# Designing an antibody against a dynein light chain

The target was a dynein light chain from Ochrophyta, possibly a single domain of the protein. Its binding site combined a helical face, carrying both charged and hydrophobic side chains, with neighbouring strands and loops. The binder was an antibody Fv.

Target sequence: MGEEVPEWQMMWGAKVKTPVDVPDDMLKDAILTSQRLIGEATDFEAEGVDVAEKIKREFDERWTPYWHVIIGKNFGSFVTHETKRFLYFYFDDKAVMIYKAG

Starting design: VH: QVQLVQSGGGVVQPRRSLRLSCAASGFKLRANVMHWVRQAPGKGLEWVAVISAVSSEKYYADSVKGRFTVSRDNSKNTLYLQMNSLRAEDTSVYYCARLGHTVDPSGRLSTWFDTWGQGTLVTVSS VL: QPVLTQPPSASGSPGQRVTISCSGSSSKFESSFVNWYQQLPGTAPKLLIYSNNKRASGVPDRFSGSKSGTSASLAISGLQSEDEAVYYCAAEKDSYKLTYVFGGGTKLTVL

A model of the two together, with the target as the first chain:
């Protein structure tokens, strides 16, 4: 038996559920962009939808549309997404889900 | 205007402690990855520490791990480097720096230090 | 800590072209972007080149960068006395930690 893969791993400041099924540059961009846009918000409770929209728009521009973004503390989700185009990670207790569909 | 202004340096005896400050203006430290880089007299640049945005994940160079702690106070928009158990080889000018990033036209993500503080001299002498 | 290798010094006469090399042996370096920083005497480093070959704002077009495999280069054409400085290459060190490494620096002398 080889070395076990942990259930999650810290990557660039985010807690990422492993194994990761996207290119590293795409994951890194998602993490760094989300950190920046979440950190710019003065009041995430009031600005959360705007933050999600900004992340989606930057991803559409850089990684070809159409991307969808959900940010929250506790949610269930069930989505259909393009192969290797689903990202899911945490900054502390905030989950960020980003996927491509359309 | 984006700016980093440093303070807190000086002369200190070995095994003592010192805290460096790096005050940011024109951007929120909470939203940015921040680094410390040092330069011993007459020597090259040595990377020291990083603190991530938002979640404050921290990593250190082996030469300082366990002795130095990076932190930030978002309400004061100020980055800190707490240096404990100082040694003569820690004598350096210390710089704070902001990490910039973009996706290159080739689709690859690139990072670099886009803003540097003016530097703070720490001299550890016995 | 891993080292990016630069020659310790370089020189050229005004108007000449000078190149400064930066090499790394790891597979991480081969796939990484290289940045270049200029440090004038008594000052903080300043970003010169990012993403291998992109000039930072305000940097004259006589500065250029390139990277191929295990080697990166900074080229300075039309060398001027104000270019006398130490030049550092830098790259990401670890895959998931946003950690960095600098080359040893190249002191450029304008003759």
């Amino acid at each position: 038996m080889g070395e076990e893969v942990p259930e999650w791993q810290m990557m660039w400041g985010a807690k990422v559920k492993t194994p990761v099924d996207v290119p590293d540059d795409m994951l890194k961009d998602a993490i760094l962009t989300s950190q920046r846009l979440i950190g710019e918000a003065t009041d995430f409770e009031a600005e959360g939808v705007d933050v999600a929209e900004k992340i989606k728009r930057e991803f559409d521009e850089r990684w070809t549309p159409y991307w969808h973004v959900i940010i929250g503390k506790n949610f269930g989700s069930f989505v259909t997404h393009e192969t290797k185009r689903f990202l899911y990670f945490y900054f502390d207790d905030k989950a960020v889900m980003i996927y491509k569909a359309g | 205007q984006v700016q980093l202004v440093q303070s807190g340096g000086g002369v200190v005896q070995p095994r003592r402690s010192l805290r460096l400050s790096c005050a940011a203006s024109g951007f929120k430290l909470r939203a940015n990855v921040m680094h410390w880089v040092r330069q011993a007299p007459g020597k090259g640049l040595e990377w020291v520490a990083v603190i991530s945005a938002v979640s404050s994940e921290k990593y250190y160079a082996d030469s300082v791990k366990g002795r130095f702690t990076v932190s930030r106070d978002n309400s004061k928009n100020t980055l800190y480097l707490q240096m404990n158990s100082l040694r003569a080889e820690d004598t350096s000018v210390y710089y704070c720096a902001r990490l910039g990033h973009t996706v290159d036209p080739s689709g690859r993500l690139s990072t670099w230090f886009d803003t540097w503080g003016q530097g703070t001299l720490v001299t550890v002498s016995s | 800590q891993p080292v990016l290798t630069q020659p310790p010094s370089a020189s050229g006469s005004p108007g000449q072209r000078v190149t400064i090399s930066c090499s790394g042996s790891s597979s991480k370096f081969e796939s990484s972007f290289v940045n270049w920083y200029q440090q004038l005497p008594g000052t903080a480093p300043k970003l010169l080149i990012y993403s291998n070959n992109k000039r930072a704002s305000g940097v004259p077009d006589r500065f250029s960068g390139s990277k191929s495999g295990t080697s990166a280069s900074l080229a300075i054409s039309g060398l001027q006395s104000e270019d006398e400085a130490v030049y550092y290459c830098a790259a990401e060190k670890d895959s998931y930690k946003l950690t960095y490494v600098f080359g040893g620096g190249t002191k450029l002398t304008v003759l």

Antibody residues carry the prefix H: (heavy) or L: (light) and are numbered sequentially along each chain; target residues have no prefix. All structures and outcomes here came from computation, not measurement. Each trial was built on and compared with the current lead, initially the starting design.

## Trial 1: L:Asp94Lys

L:Asp94, in CDR-L3, had no steady contact with the target. Changing it to lysine was expected to enhance affinity, and the variant became the current lead.

The lysine made no steady contact either. Elsewhere, H:Leu109 gained packing against Asp25, while L:Tyr96 gained packing against Gln9 and lost its hydrogen bond to Asp24. The charge reversal may have suited this acidic region at a distance, or shifted the loop.

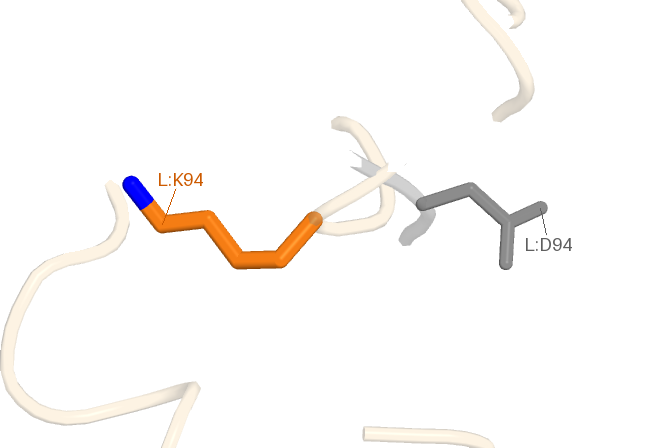
L:Asp94Lys, with no target residue near enough to draw; close-ups show the old side chain in gray, the new in orange and target residues in blue. Here and below, any dashes link polar atoms that lie close in one sampled model; some don't hold up in repeat predictions, and the text doesn't count them.

## Trial 2: H:Gly107Asp

H:Gly107, in CDR-H3, only grazed Asp25 and Trp63. Aspartate here was predicted to be neutral, so the current lead stood. It brushed Asp25 alone, probably too lightly for the like charges to matter.

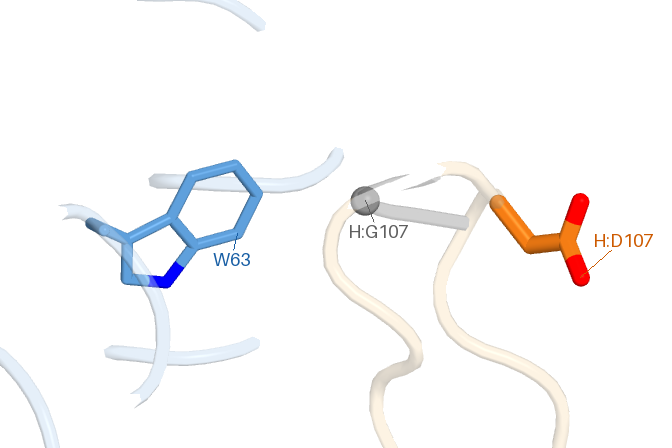
H:Gly107Asp with target Trp63.

## Trial 3: H:Tyr59Phe

This mutation removed the hydroxyl from a CDR-H2 tyrosine that lightly touched Met10. Predicted affinity was essentially unchanged, and the mutation was not kept. Phenylalanine had no steady contact, and H:Ser55 lost its packing on Phe91, suggesting that neither interaction contributed much.

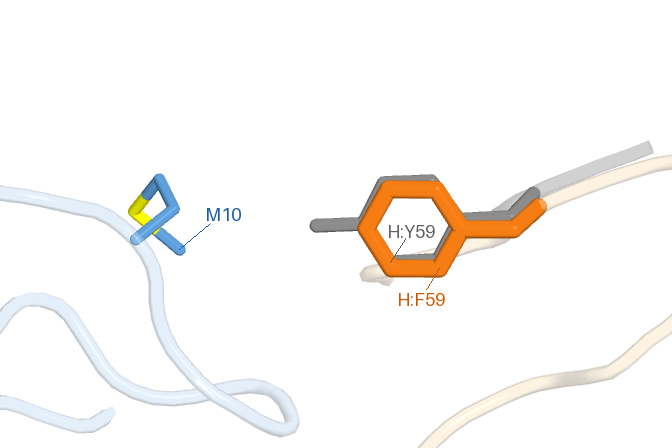
H:Tyr59Phe with target Met10.

## Trial 4: H:Ser56Gly and H:Gly100Thr

H:Ser56, in CDR-H2, hydrogen-bonded to Asp92, whereas H:Gly100, in CDR-H3, had no steady target contact. Together, the mutations were predicted to stabilize the complex, and both entered the current lead.

Neither new residue contacted the target steadily. The H:Ala53 backbone gained a hydrogen bond to Gln35, and H:Ser55 stopped packing on Phe91. Glycine permits more backbone conformations and threonine fewer, so the loops may have settled differently, but neither mutation could be credited individually.

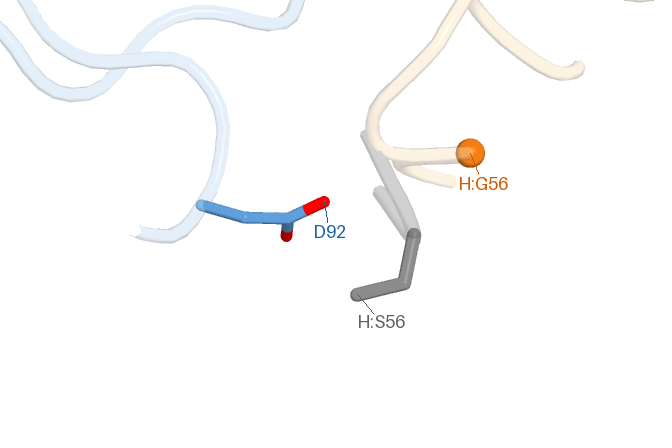
H:Ser56Gly with target Asp92.

## Trial 5: H:Arg30Thr

In CDR-H1, H:Arg30 packed against Gly39. Threonine was expected to leave affinity about the same and was not adopted. It also packed against Gly39, so that contact apparently needed neither arginine's length nor its charge.

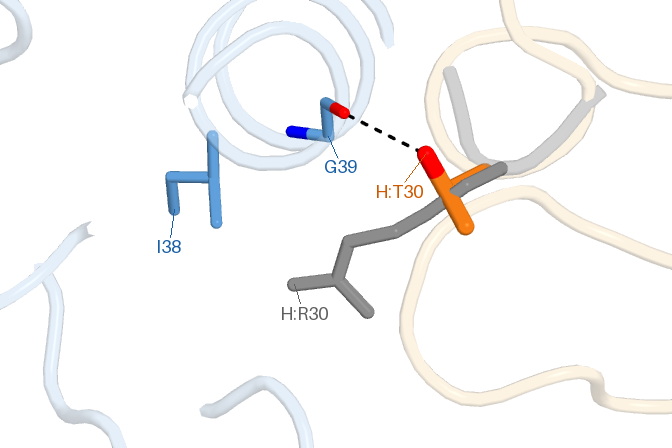
H:Arg30Thr with target Ile38 and Gly39.

## Trial 6: H:Ala31Asp

The neighbouring H:Ala31 sat against Arg36, Gly39 and Glu40. Aspartate was predicted to destabilize the complex severely and was rejected.

The variant could not be placed on the target with confidence. Alanine's methyl group probably fitted the shallow space over Gly39, where a carboxylate would be crowded, partly stripped of water and close to Glu40.

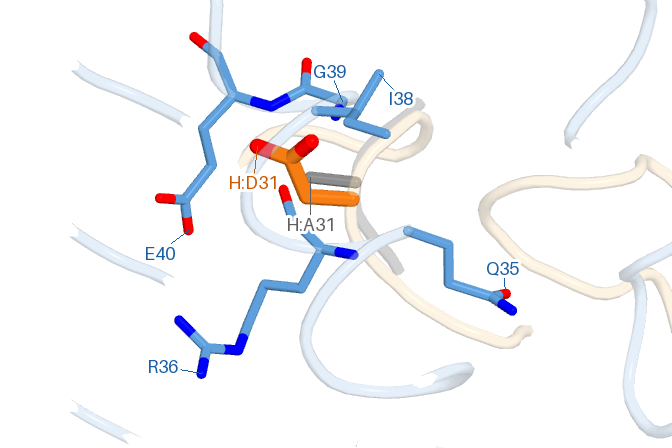
H:Ala31Asp, overlaid on the current lead's pose, with target Gln35, Arg36, Gly39 and Glu40.

## Trial 7: L:Tyr96Arg

L:Tyr96, in CDR-L3, packed on Gln9, Met11 and Trp12 and formed a backbone-to-backbone hydrogen bond with Trp12. The change to arginine was predicted to be neutral, leaving the current lead in place.

Arginine retained the backbone bond and the packing on Met11 and Trp12, and it hydrogen-bonded to Gln9. Its long side chain seemed an adequate substitute for the ring.

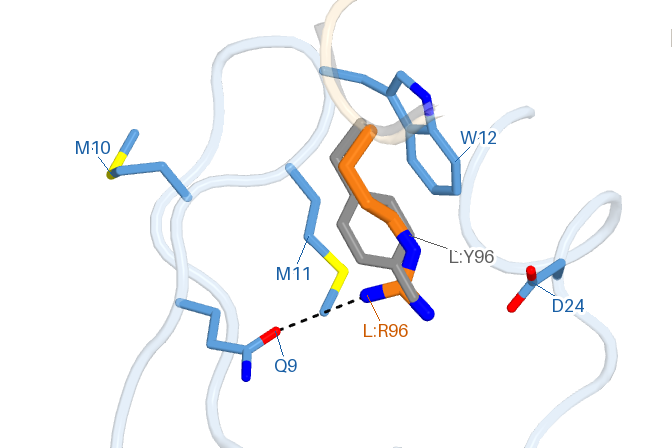
L:Tyr96Arg with target Gln9, Met11 and Trp12.

## Trial 8: H:Leu109Lys

H:Leu109, in CDR-H3, packed against Asp25, Lys28, Asp29 and Leu32, and its backbone hydrogen-bonded to Asp25. Lysine was expected to reduce affinity sharply and was discarded.

No reliable binding pose emerged. Despite the nearby aspartates, this spot probably favored a compact nonpolar group lying against Leu32 and the hydrocarbon part of Lys28.

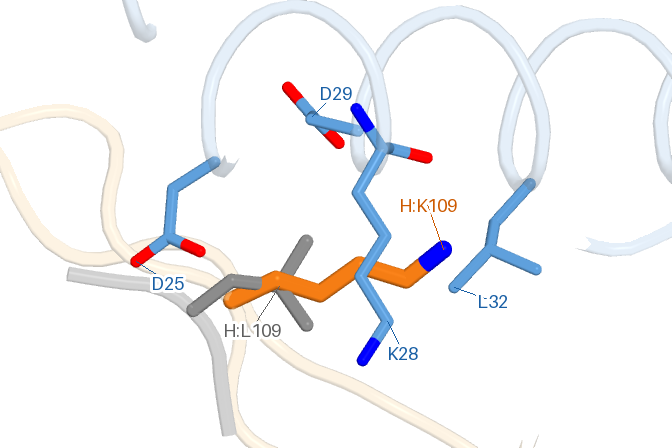
H:Leu109Lys, overlaid on the current lead's pose, with target Asp25, Lys28, Asp29 and Leu32.

## Trial 9: H:Leu109Arg

Arginine next replaced the same leucine, with its packing along the helix from Asp25 to Leu32. This was predicted to be strongly deleterious, and leucine stayed. The pose was again uncertain, consistent with a long, charged side chain fitting this patch poorly.

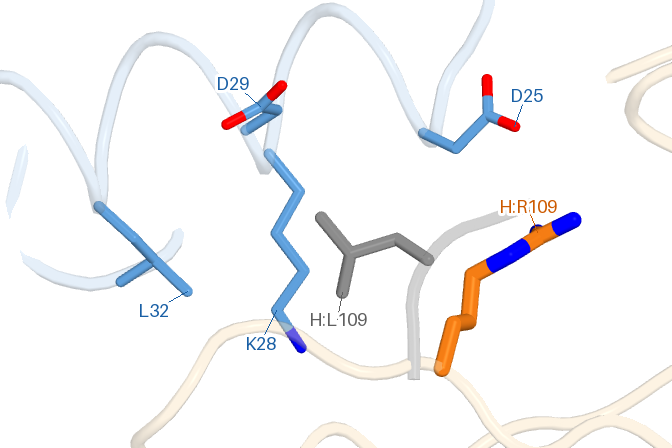
H:Leu109Arg with target Asp25, Lys28, Asp29 and Leu32.

## Trial 10: H:Val103Ile and L:Ser95Pro

H:Val103, in CDR-H3, packed on Asp29, Arg62 and Trp63, while the backbone of L:Ser95, in CDR-L3, hydrogen-bonded to Trp12. The pair was predicted to destabilize the complex and was not kept.

Isoleucine preserved valine's contacts, but proline had no steady contact, and L:Tyr96 lost its packing on Gln9. Proline lacks a backbone NH and restricts loop shape, making it the likelier cause, although neither mutation was tested alone.

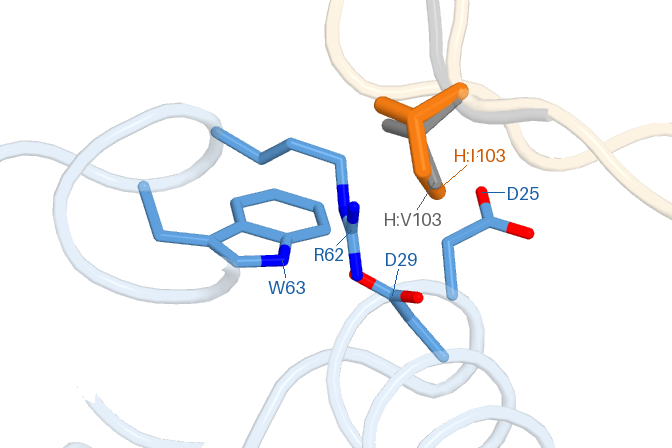
H:Val103Ile with target Asp29, Arg62 and Trp63.

## Trial 11: H:Arg30Thr and H:Leu109Tyr

These mutations replaced the arginine lying on Gly39 and the leucine lying on Asp25, Lys28, Asp29 and Leu32. The combination was expected to reduce affinity, so the current lead remained.

Threonine packed on Gly39 and hydrogen-bonded to its backbone. Tyrosine kept leucine's packing partners but lost the backbone bond to Asp25. H:His101 also lost its hydrogen bond to Asp29 and its packing on Leu32, and H:Ala53 lost its bond to Gln35. Because H:Arg30Thr alone had been neutral, the bulky ring probably disturbed the fit.

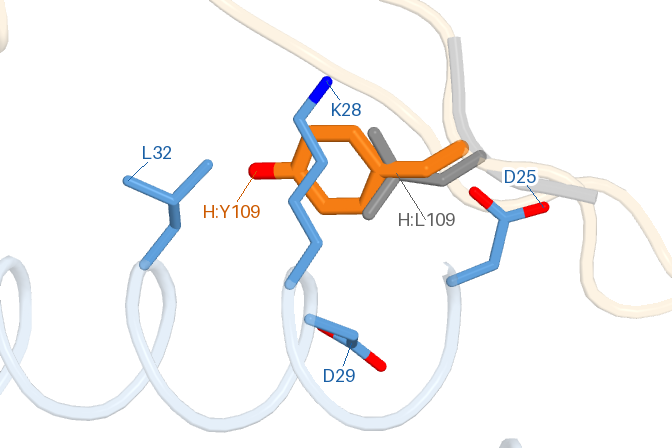
H:Leu109Tyr with target Asp25, Lys28, Asp29 and Leu32.

## Trial 12: L:Tyr96Asn and L:Leu98Arg

Within CDR-L3, L:Tyr96 lay against Gln9, Met11 and Trp12, and L:Leu98 against Trp12 and Leu32. A large loss of affinity was predicted for this pair, which was rejected.

Asparagine kept the backbone bond to Trp12 but packed only on Met11. Arginine still touched Trp12 and Leu32, adding hydrogen bonds to Gln35 and the Trp12 backbone, while H:Leu109 lost contact with Leu32. Reduced packing, a charge in a hydrophobic patch, or both may have outweighed the new bonds.

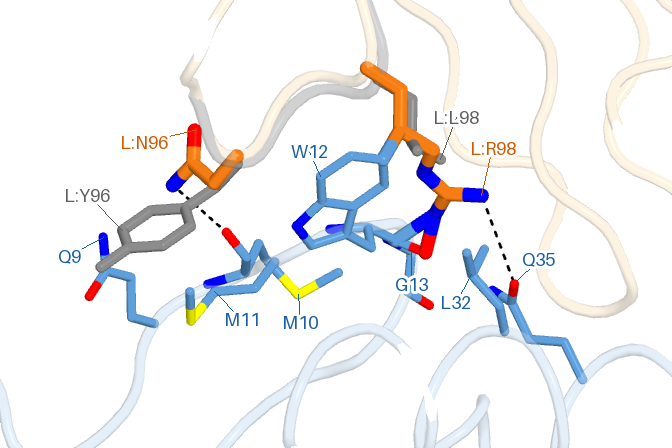
L:Tyr96Asn and L:Leu98Arg with target Gln9, Met11, Trp12, Leu32 and Gln35.

## Trial 13: H:Val54Ile

H:Val54, in CDR-H2, packed on Gln35 and Ile38. Isoleucine was predicted to have little effect on stability and was not carried forward. It kept both contacts and also reached Phe91, so there appeared to be room for the extra carbon, but little reward.

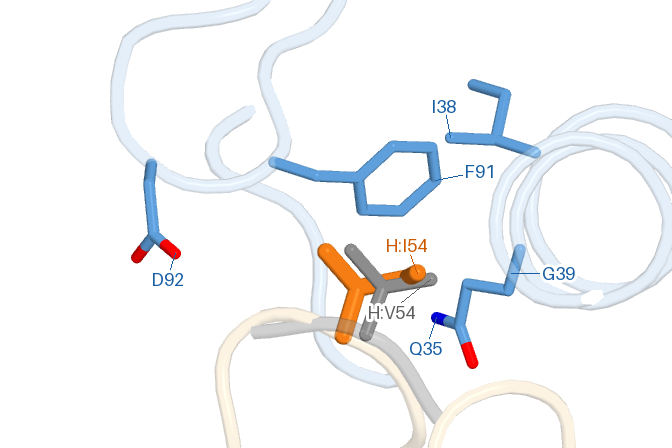
H:Val54Ile with target Gln35, Ile38 and Phe91.

## Trial 14: H:Ser52Gln and H:Leu109Arg

H:Ser52, in CDR-H2, skimmed Gly13 and Gln35, while H:Leu109 covered the patch beside Leu32. Mutating both was predicted to destabilize the complex greatly, and neither change was kept.

Glutamine packed on Gly13. Arginine formed a salt bridge with Asp29, but it approached the positive Arg62 and lost both the Leu32 packing and the backbone bond to Asp25. L:Leu98 also left Leu32, and H:His101 lost its bond to Asp29. New hydrogen bonds to Ile38, Gln35 and Asp24 did not compensate. Given trial 9, arginine alone could plausibly account for the result.

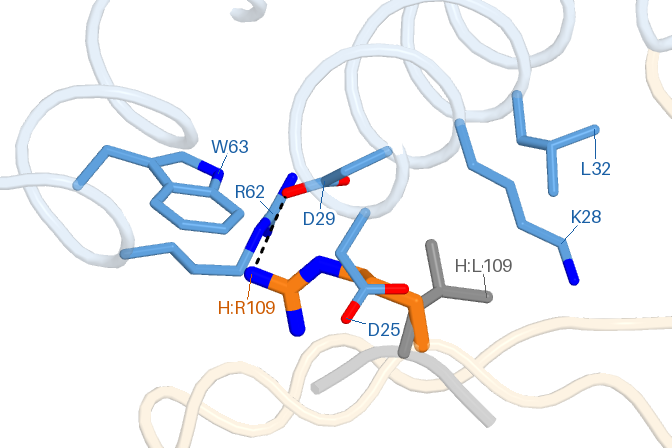
H:Leu109Arg with target Asp25, Lys28, Asp29, Leu32 and Arg62.

## Trial 15: H:Ser52Thr and L:Ser95Thr

Threonine replaced both H:Ser52, at the fringe of Gly13 and Gln35, and L:Ser95, whose backbone bonded to Trp12. The pair was predicted to be neutral, and the serines stayed. H:Thr52 packed on Gly13, while L:Thr95 preserved the bond that proline had lost, suggesting that the backbone mattered most at position 95.

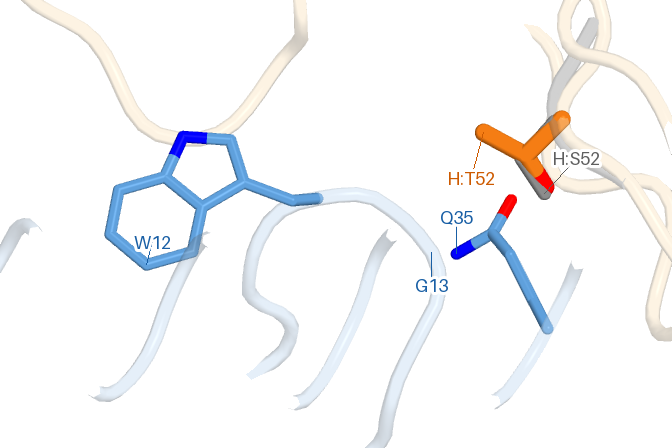
H:Ser52Thr with target Trp12, Gly13 and Gln35.

## Trial 16: H:Arg30Tyr

Tyrosine took the place of the arginine resting on Gly39. No appreciable change in affinity was expected, and the current lead held. Like arginine and threonine, it packed on Gly39, implying little side-chain preference here.

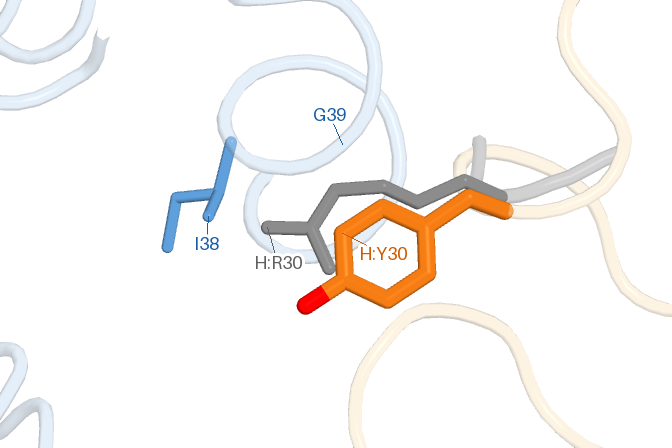
H:Arg30Tyr with target Ile38 and Gly39.

## Trial 17: H:Glu57Tyr and H:Gly107Lys

H:Glu57, in CDR-H2, packed on Met10 and Gly13, and H:Gly107 made glancing contact with Asp25 and Trp63. The two mutations were predicted to be neutral overall and were not adopted.

Tyrosine kept glutamate's contacts, while lysine packed on Trp63 and hydrogen-bonded to the Arg62 backbone. H:Ser55 exchanged its hydrogen bond to the Gly13 backbone for one to the Asp92 backbone. The added contacts may have been too peripheral to help.

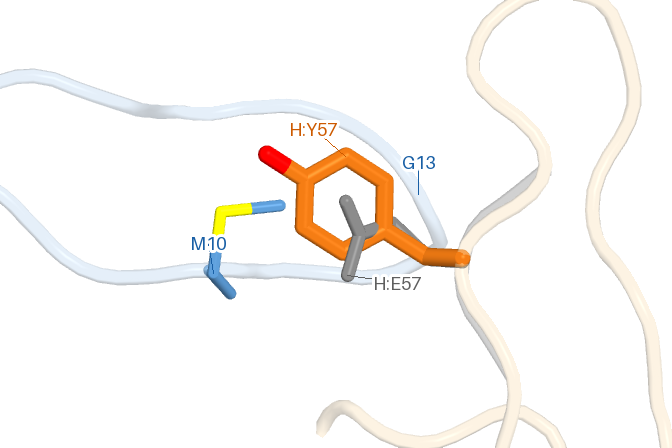
H:Glu57Tyr with target Met10 and Gly13.

## The final design

The best design was the lead from trial 4, carrying L:Asp94Lys, H:Ser56Gly and H:Gly100Thr. It was expected to enhance affinity greatly over the start, and its interface was modelled with confidence. None of the new residues touched the target steadily, so their effects were probably indirect.

Final design: VH: QVQLVQSGGGVVQPRRSLRLSCAASGFKLRANVMHWVRQAPGKGLEWVAVISAVSGEKYYADSVKGRFTVSRDNSKNTLYLQMNSLRAEDTSVYYCARLTHTVDPSGRLSTWFDTWGQGTLVTVSS VL: QPVLTQPPSASGSPGQRVTISCSGSSSKFESSFVNWYQQLPGTAPKLLIYSNNKRASGVPDRFSGSKSGTSASLAISGLQSEDEAVYYCAAEKKSYKLTYVFGGGTKLTVL

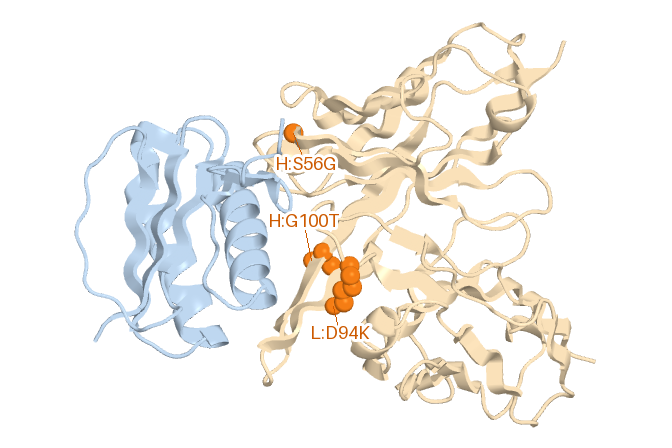
The final complex, with the target in pale blue, the binder in pale orange and side chains that differ from the start as orange spheres.

## What this target wants from a binder

The predictions favored compact nonpolar side chains against the helix: leucine at H:109 beside Leu32, and alanine at H:31 over Gly39. Near Trp12, they favored preserving the backbone hydrogen bonds from L:95 and L:96, with tyrosine or arginine at L:96. Leucine at L:98 bridged Trp12 and Leu32, although its replacement was tested only in a pair.

H:Val103 and H:Val54 supplied further packing. H:Lys28 bonded to Glu40 and Thr42, H:His101 bonded to Asp29, and L:Glu92 formed a salt bridge with target Lys28, but these polar residues were never varied. Positions H:30, H:59 and H:107 tolerated the substitutions tried.

The predictions argued against aspartate at H:31 and against lysine, arginine and probably tyrosine at H:109. Less certainly, they disfavored proline at L:95 and the pairing of asparagine at L:96 with arginine at L:98. Overall, they favored preserving the close fit around Leu32, Gly39 and Trp12 while varying loop residues just outside it.